Client: The target is a DUF1805 domain-containing protein, with this sequence: MVVYVSLSIIVVKLIKQEGKKFFGIKVDLGNAPLLIIKGESGYVMCGYLNINVAEKLGDIAAMVRGVKTIDEILDKEIYAVTSKAKELGIREGMKVHEILKLL

The starting design is a nanobody: QVQLQESGGGLVQPGGSLRLSCAASGSITIFSSTGWYRQAPGKQRELVAAINARGQLYYADSVKGRFTISRDNAKNTVYLQMNSLKPEDTAVYYCTAYYRKDGADYWGQGTQVTVSS

Predicted structure:
Amino acid sequence: MVVYVSLSIIVVKLIKQEGKKFFGIKVDLGNAPLLIIKGESGYVMCGYLNINVAEKLGDIAAMVRGVKTIDEILDKEIYAVTSKAKELGIREGMKVHEILKLL
Amino acid sequence: QVQLQESGGGLVQPGGSLRLSCAASGSITIFSSTGWYRQAPGKQRELVAAINARGQLYYADSVKGRFTISRDNAKNTVYLQMNSLKPEDTAVYYCTAYYRKDGADYWGQGTQVTVSS
């Protein structure tokens, strides 16, 4: 009998805020996790993702740094934003939990 | 082409109030976001307050309940009402606006606010 075990873990967490649903996604990559909070129209990314690619694709996206859990993202200040996110009034220095309603 | 002009800074005692104004050279309705940042000596610039085109507001935790951002579209002016001022509010305050057609942020020259007895 051969048993195969995945060494990767994907966690999806439902976040409800102000009547809206958001999905926190964590992928354990070994040294640090890949982290996203996805809303209906846009998302918050961690440093593993490329903000310049998101900009070229026309995404509504904001980036944070220095996070290891989905919940830590909520209290982080936005480090970078795409132009489409800025059109919604999302700016560097804003805390994520305050702008989720715009995603 | 777009210019932002700040006014209303000055010296005030702790507990006092000031109202900062930021006049735009054109219609402020072209901006998707307007707001105020501040920078104290030796510190990084920080966001204080912002208002987007839909009128949604943002405040830094350090100023919630004391500061109010507003805009007057007829006067093309954004205001920052600062109440219950503390020495920690001492900084140069900058007005900023984002214009989506340029893809650019515009900044005023800054106005000094000093809270000291």
């Amino acid at each position: 009998m051969v048993v195969y075990v995945s060494l990767s873990i994907i966690v999806v967490k439902l976040i409800k805020q102000e009547g809206k649903k958001f999905f926190g996604i964590k992928v354990d990559l070994g040294n640090a996790p890949l982290l996203i909070i996805k809303g209906e129209s846009g998302y918050v990314m961690c440093g593993y993702l490329n903000i310049n690619v998101a900009e070229k694709l026309g995404d509504i996206a904001a980036m944070v740094r220095g996070v290891k859990t989905i919940d830590e993202i909520l209290d982080k200040e936005i480090y970078a934003v795409t132009s489409k996110a800025k059109e919604l009034g999302i700016r560097e220095g804003m805390k994520v939990h305050e702008i989720l309603k715009l995603l | 082409q777009v210019q932002l002009q700040e006014s209303g800074g000055g010296l005030v005692q702790p507990g006092g109030s000031l109202r900062l104004s930021c006049a735009a050279s054109g219609s402020i309705t072209i901006f998707s976001s307007t707001g105020w940042y501040r920078q104290a000596p030796g510190k990084q610039r920080e966001l204080v307050a912002a208002i987007n085109a839909r009128g949604q507001l943002y405040y830094a935790d350090s100023v919630k309940g004391r500061f109010t951002i507003s805009r007057d579209n007829a006067k093309n002016t954004v205001y920052l009402q600062m109440n219950s001022l503390k020495p920690e509010d001492t900084a140069v305050y900058y007005c900023t606006a984002y214009y989506r057609k340029d893809g650019a942020d515009y900044w005023g020259q800054g106005t000094q606010v000093t809270v000291s007895s």

How does it sit?

Consultant: Every structure and binding change here comes from a computer model's assessment of the interface, not from measurement. Numbering is sequential along each chain, without an antibody scheme.

The nanobody covers two helical stretches and the loop between them. In its CDR1, Ser32 hydrogen-bonds to the backbone of target Lys86, and Ser33 to target Arg91. In CDR3, Asp105 forms salt bridges with both, while Tyr98 lies against target Lys86 and Glu87, and Arg100 against that same glutamate. In CDR2, Tyr58 rests on target Met94 and Glu98. The framework joins in, with Tyr37, Leu47 and Asp61 lining the target loop from Glu92 to Lys95.

Client: Is a variant with isoleucine in place of Thr34, aspartate in place of Gln56 and alanine in place of Arg100 predicted to strengthen or weaken binding?

Consultant: It is predicted to strengthen it, and becomes the running best. Gln56 only grazes target Leu102, whereas Asp56 forms a salt bridge with target Lys101. Ala100 keeps the contact with target Glu87, and Ile34 has no lasting partner. No single substitution can take the credit.

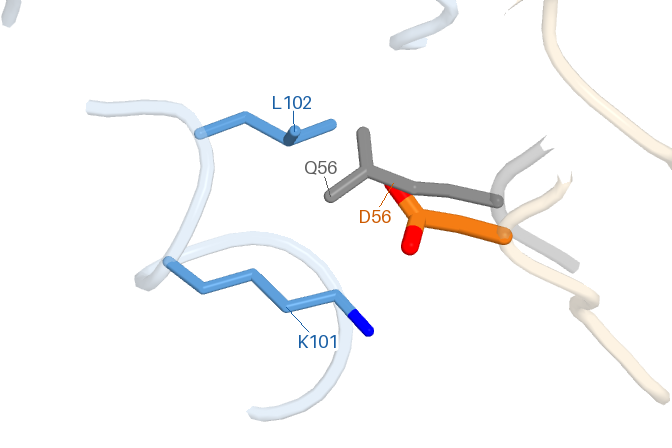
Aspartate in place of Gln56 near target Lys101 and Leu102, with the old side chain gray, the new one orange and target residues blue. The close-ups each come from a single predicted structure, whose polar contacts are dashed; the discussion ignores those that don't recur across predictions.

Client: Would glutamate in place of Asp56 make a stronger or a weaker candidate?

Consultant: Neither; it seems equivalent in the predictions, so Asp56 stays. The longer acid loses the salt bridge to target Lys101 and just brushes Leu102, which suggests the bridge contributes little.

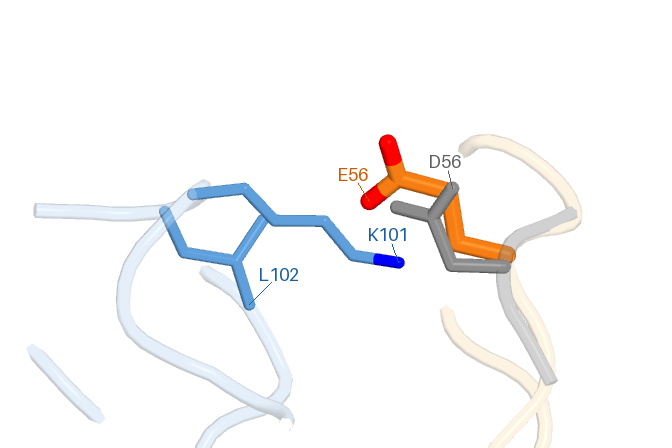
Glutamate in place of Asp56, near target Lys101 and Leu102.

Client: How would you classify glycine in place of Asp56: enhancing, neutral or detrimental?

Consultant: Neutral for predicted affinity, and the running best is unchanged. Glycine gives up both the packing and the charge pairing with target Lys101, so this design apparently manages without a side chain there.

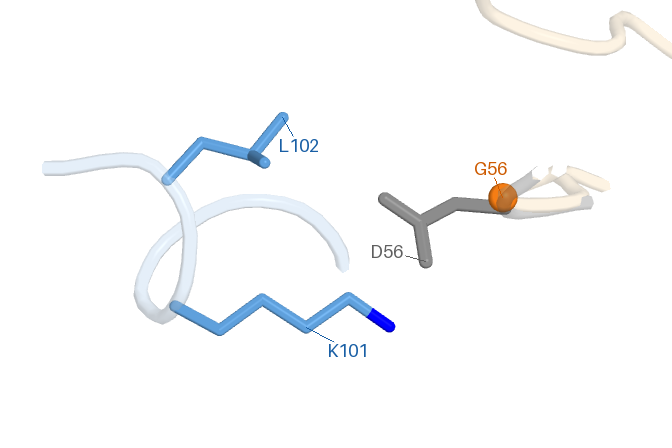
Glycine in place of Asp56, near target Lys101 and Leu102.

Client: Does glycine in place of Ser33 make the association less stable?

Consultant: No, modelled stability is about the same, and Ser33 stays. Its hydrogen bond to target Arg91 disappears with the hydroxyl, while binder Ser32 switches its bond from the backbone of target Glu87 to that of Lys86. The Ser33 hydroxyl looks dispensable here.

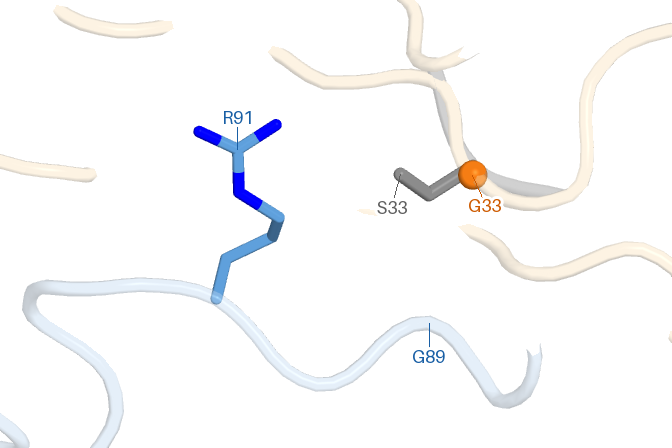
Glycine in place of Ser33, beside target Gly89 and Arg91.

Client: Is arginine in place of Asp105 predicted to strengthen or weaken binding?

Consultant: To weaken it greatly, so it is dropped. Aspartate pairs with two positive target residues, Lys86 and Arg91. With arginine the nanobody sits differently, and the new side chain pairs with target Glu87 while lying against the positive Lys84. The likely cause is that a positive charge cannot occupy the site between Lys86 and Arg91 comfortably.

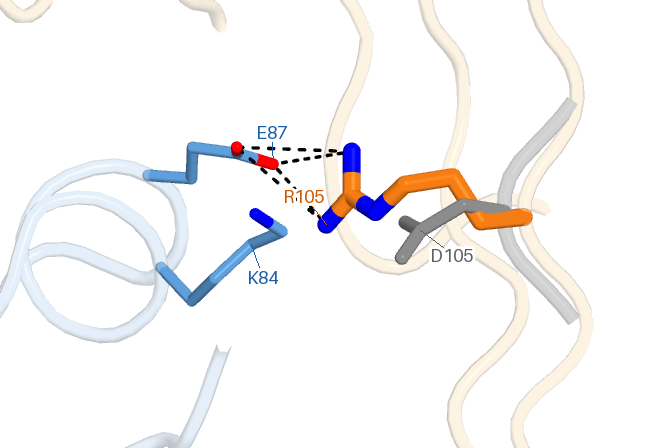
Arginine in place of Asp105 near target Lys84 and Glu87, with the old binder laid onto the new pose.

Client: Would alanine in place of Tyr98 give a stronger or a weaker candidate?

Consultant: Stronger, the prediction suggests, and it becomes the running best. Tyrosine lies against target Lys86, while alanine meets Arg91. Binder Ser33 now touches target Gly89 and binder Tyr37 packs against target Glu92, although Ser33 loses its hydrogen bond to Arg91. Removing the bulky ring may let the nanobody settle closer to the loop.

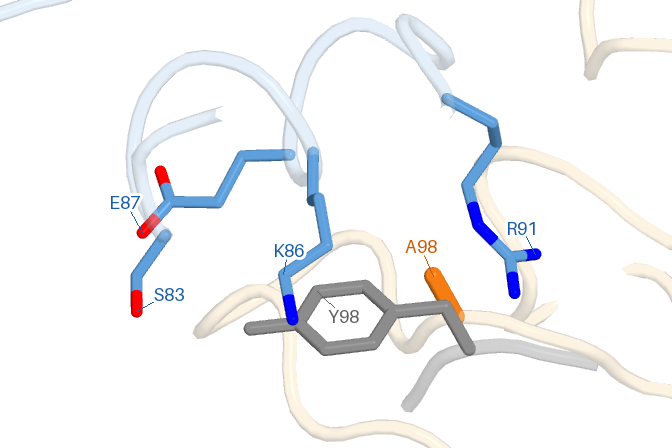
Alanine in place of Tyr98, with target Ser83, Lys86, Glu87 and Arg91.

Client: Is isoleucine in place of Asp56, with glutamate in place of Asp102, enhancing, neutral or detrimental?

Consultant: Strongly detrimental to predicted affinity, and neither is kept. Ile56 trades the salt bridge for packing against target Lys101 and Leu102. Glu102 loses the aspartate's faint contacts with target Ser83 and Glu87. Elsewhere, binder Asp61 comes near the like charge of target Glu98. The cost cannot be assigned to either substitution.

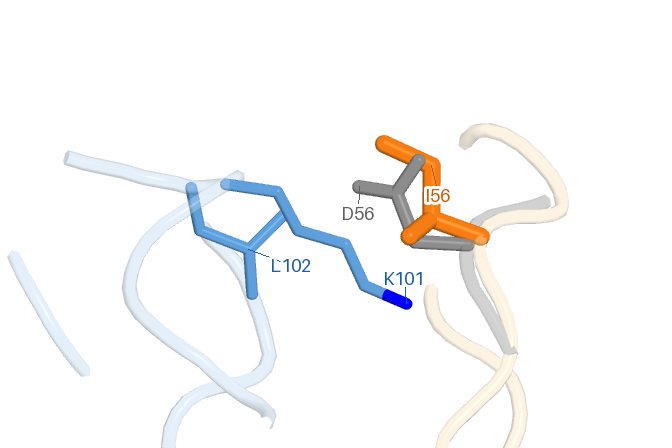
Isoleucine in place of Asp56 near target Lys101 and Leu102, with the old binder laid onto the new pose.

Client: Do serine in place of Tyr99 and glutamate in place of Asp105 make the association less stable?

Consultant: No, it is predicted to become more stable, and both enter the running best. Glu105 keeps the salt bridges to target Lys86 and Arg91 and now lies against Arg91 as well as Lys86. Binder Ser33 regains its hydrogen bond to that arginine. The acid's extra methylene may improve its reach, but Ser99 could also matter, even though it hardly meets the target.

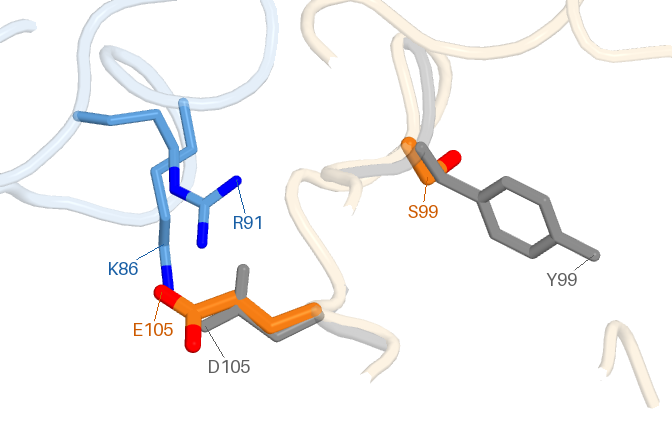
Glutamate in place of Asp105 and serine in place of Tyr99, with target Lys86 and Arg91.

Client: Is glutamate in place of Gly103 expected to strengthen or weaken binding?

Consultant: It is expected to weaken it sharply, so glycine stays. Gly103 skims target Ser83, Lys86 and Glu87. Glutamate presses on Ser83 and approaches the negative target Glu55, while binder Glu105 loses its packing against target Arg91. Repulsion may contribute, as may the loss of glycine's small size and flexibility.

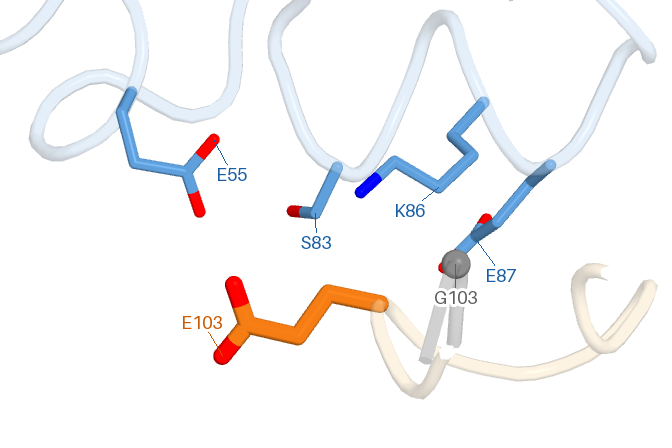
Glutamate in place of Gly103, with target Glu55, Ser83, Lys86 and Glu87.

Client: Would tryptophan in place of Tyr58, with arginine in place of Ala97, be a stronger or a weaker candidate?

Consultant: Much weaker by prediction, and it is set aside. Tryptophan still covers target Met94 and Glu98 and adds a hydrogen bond to the latter, but loses Ile99. Arg97, like the alanine, only grazes target Arg91. Either the larger ring or an added positive charge near that arginine could be responsible.

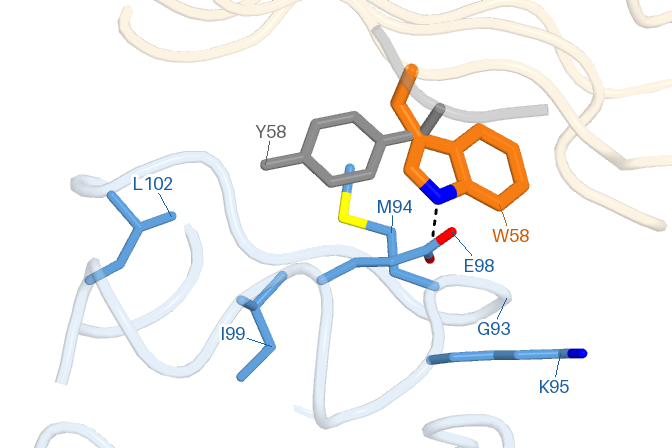
Tryptophan in place of Tyr58, with target Gly93, Met94, Lys95, Glu98, Ile99 and Leu102.

Client: How would you classify leucine in place of Asn52, glutamate in place of Asp56 and asparagine in place of Ala98?

Consultant: Highly detrimental to computed affinity, so none carries forward. Leu52 makes only glancing contacts, and Glu56 keeps the salt bridge to target Lys101. Asn98 rests on target Lys86 where alanine meets Arg91, and binder Glu105 also stops packing against Arg91. A looser fit around that arginine is plausible, though the substitutions are not separated.

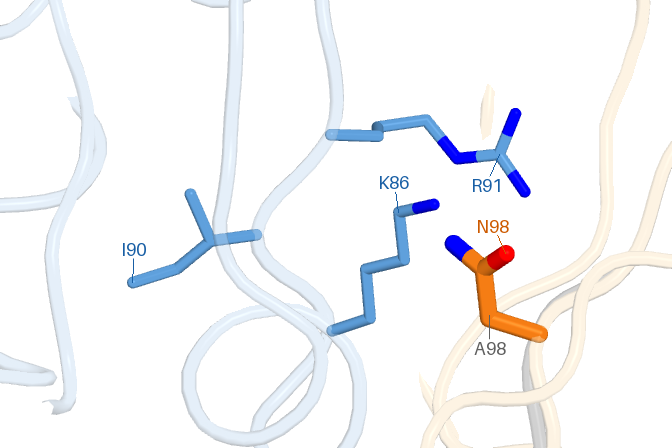
Asparagine in place of Ala98, with target Lys86, Ile90 and Arg91.

Client: Does aspartate in place of Gly103 make the association less stable?

Consultant: Yes, far less stable in the model, and it is not kept. Aspartate gains a salt bridge to target Lys86, but the pose shifts, and binder Tyr37 and Leu47 lose their packing against target Glu92 and Gly93. Since both acids fare badly with different partners, this position probably needs glycine's compactness or backbone freedom.

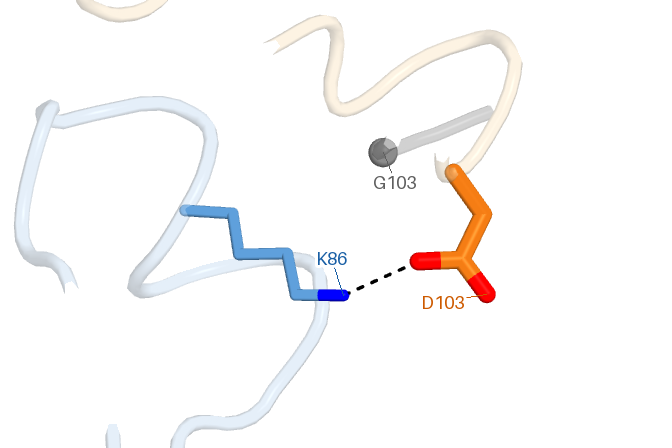
Aspartate in place of Gly103 near target Lys86, with the old binder laid onto the new pose.

Client: Is glutamate in place of Ala97 predicted to strengthen or weaken binding?

Consultant: To weaken it severely, so alanine remains. Ala97 is at the edge of target Arg91, where an acid might look attractive, yet the variant has no reliable placement on the target. There may be too little room, but no contacts are available to confirm that.

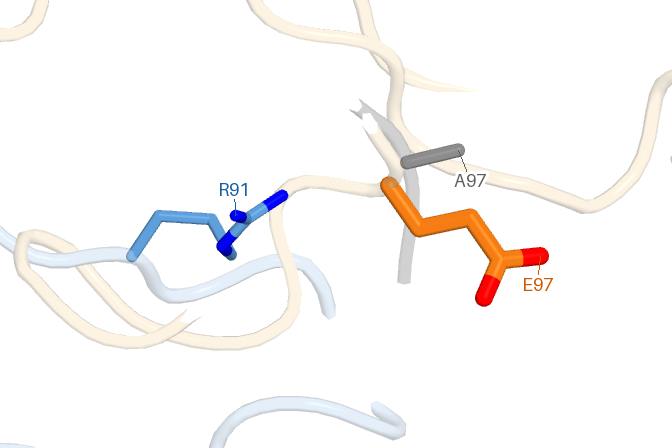
Glutamate in place of Ala97 near target Arg91, with the variant laid onto the earlier design's pose.

Client: Take threonine in place of Asp56, tyrosine in place of Ala98 and aspartate in place of Glu105. Stronger or weaker?

Consultant: Far weaker, it seems from the model, and the running best stands. Thr56 loses the salt bridge to target Lys101. Tyr98 returns to target Lys86, and Asp105 keeps both salt bridges without the glutamate's packing. Both reversions undo contacts with target Arg91, which fits the idea that a close fit there matters beyond charge.

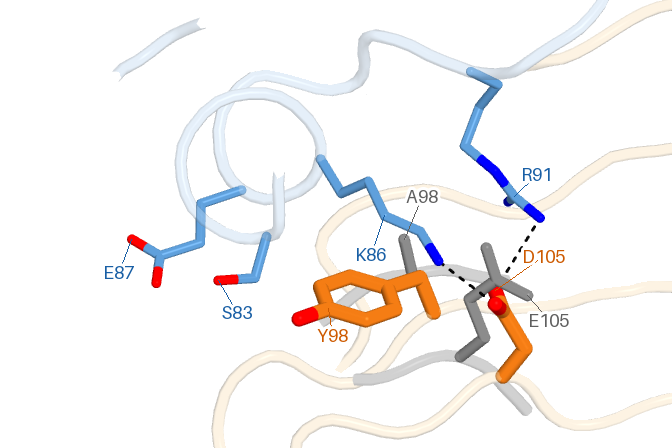
Aspartate in place of Glu105 and tyrosine in place of Ala98, with target Ser83, Lys86, Glu87 and Arg91.

Client: Are histidine in place of Ser32 and leucine in place of both Ser33 and Gly103 enhancing, neutral or detrimental?

Consultant: Very detrimental to predicted affinity, and all are discarded. The serines hydrogen-bond to target Arg91 and the Lys86 backbone, whereas the variant cannot be positioned with confidence. Three larger side chains may crowd the interface, though losing Gly103 could be enough.

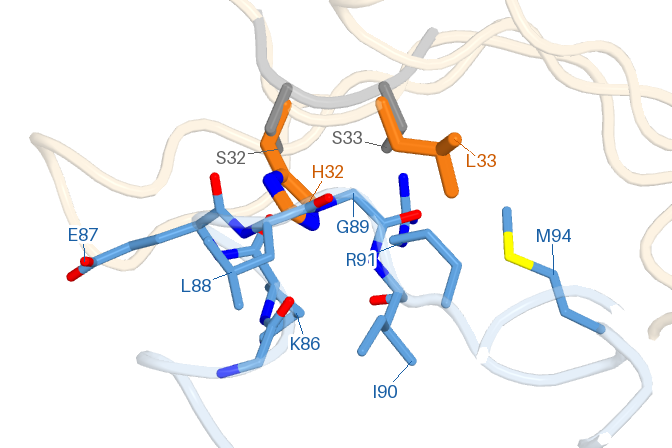
Leucine in place of Ser33 and histidine in place of Ser32, laid onto the earlier pose beside target Ala85 through Arg91 and Met94.

Client: Do asparagine in place of the binder's Lys101, glutamine in place of Asp102 and isoleucine in place of Gly103 make the association less stable?

Consultant: Yes, predicted stability falls steeply, and none is retained. The original three residues lightly touch the target helix around Glu87, and no dependable arrangement emerges for their replacements. That is consistent with a need for Gly103, without isolating it.

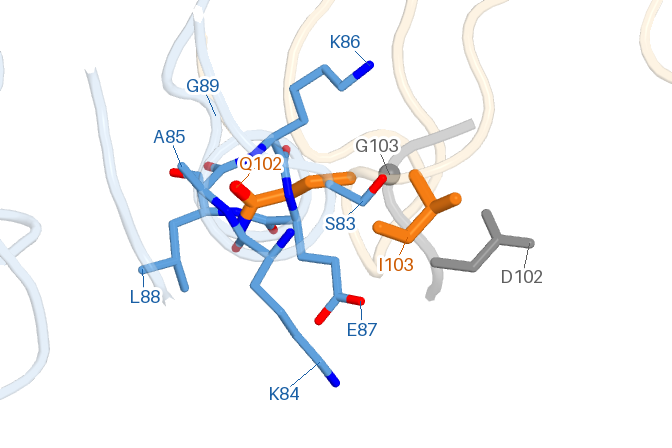
Glutamine in place of Asp102 and isoleucine in place of Gly103, laid onto the earlier pose beside target Ser83 through Gly89.

Client: Is aspartate in place of Arg54, with glutamate in place of Ala97, predicted to strengthen or weaken binding?

Consultant: To weaken it greatly, so both are dropped. Arg54 rests on target Leu102 near the positive Lys101, so reversing its charge could relieve repulsion, but the variant has no trustworthy pose. Glu97 does similar damage alone, leaving the effect of Asp54 unknown.

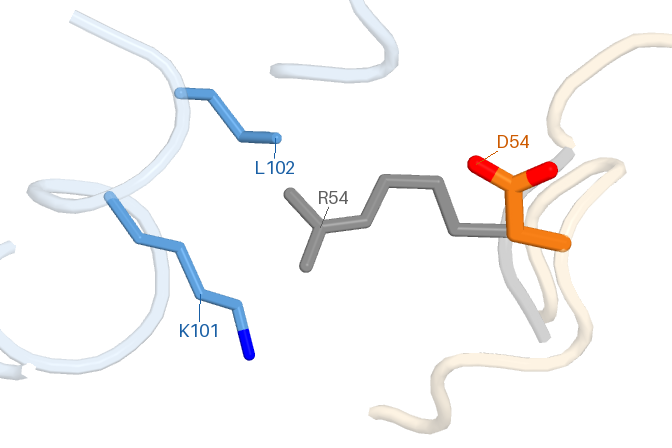
Aspartate in place of Arg54, laid onto the earlier pose near target Lys101 and Leu102.

Client: Would leucine in place of Arg54, histidine in place of Tyr58 and threonine in place of Asp102 make a stronger or a weaker candidate?

Consultant: A much weaker one by prediction, and it is not adopted. Tyr58 covers target Met94, Glu98 and Ile99, which a smaller, more polar ring might do poorly. The variant's placement is too uncertain for contacts to explain the result.

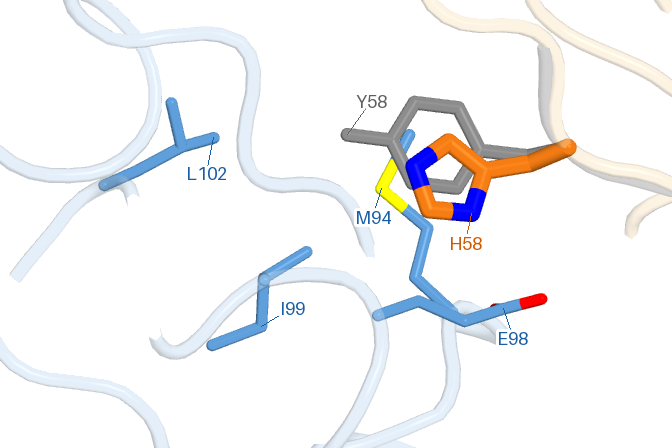
Histidine in place of Tyr58, laid onto the earlier pose near target Met94, Glu98, Ile99 and Leu102.

Client: How would you classify tyrosine in place of Ser33 with asparagine in place of Gly103?

Consultant: Strongly detrimental to modelled affinity, and the running best holds. Ser33 fits against target Gly89 and bonds to Arg91, while the variant finds no convincing position. Tyrosine may be too large there, but the loss of Gly103 again clouds the cause.

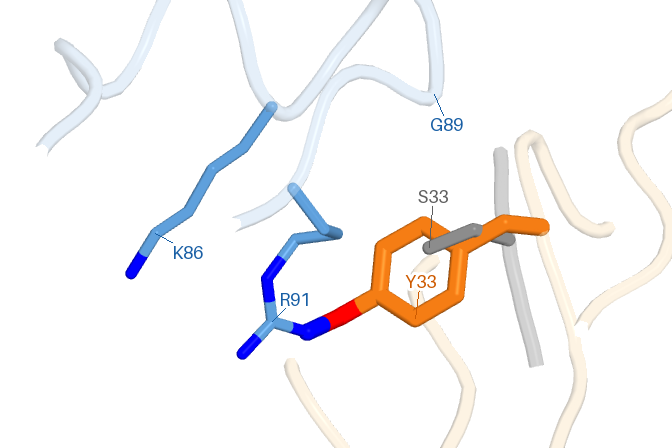
Tyrosine in place of Ser33, with target Lys86, Gly89 and Arg91.

Client: Which design comes out best overall?

Consultant: The one carrying Ile34, Asp56, Ala98, Ser99, Ala100 and Glu105. It is predicted to bind far better than the start, with a confidently modelled interface: QVQLQESGGGLVQPGGSLRLSCAASGSITIFSSIGWYRQAPGKQRELVAAINARGDLYYADSVKGRFTISRDNAKNTVYLQMNSLKPEDTAVYYCTAASAKDGAEYWGQGTQVTVSS

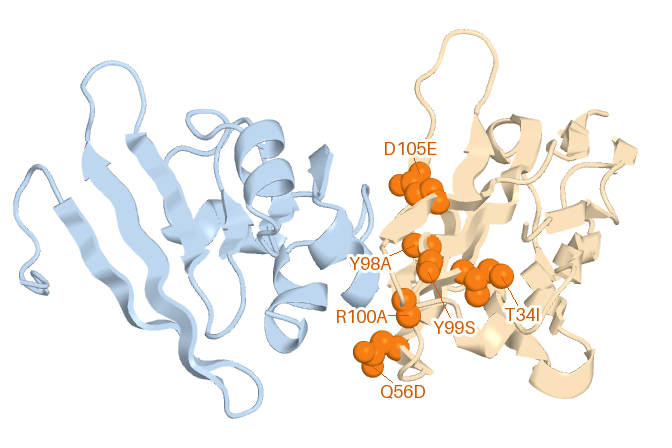
The whole final complex, with the target pale blue, the binder pale orange and side chains that differ from the start as orange spheres.

Client: What does this target want from a binder?

Consultant: The predictions favor an acid at binder position 105 to pair with target Lys86 and Arg91, with glutamate in the best design, and a small alanine at 98 against that arginine. Binder Ser32, Ser33 and Thr96 supply nearby hydrogen bonds, though glycine is tolerated at 33.

Further along, the favored design keeps Tyr58 over target Met94, Glu98 and Ile99, and framework Tyr37, Leu47 and Asp61 along the target loop, although no variant tests any of them alone. Binder Asp56 pairs with target Lys101, but glutamate or glycine serves about equally in an earlier design.

The predictions disfavor arginine at binder position 105, glutamate at 97 and replacing Gly103, and less certainly bulk at 32 and 33. They favor preserving the close fit around target Arg91 over adding a salt bridge that disturbs the pose.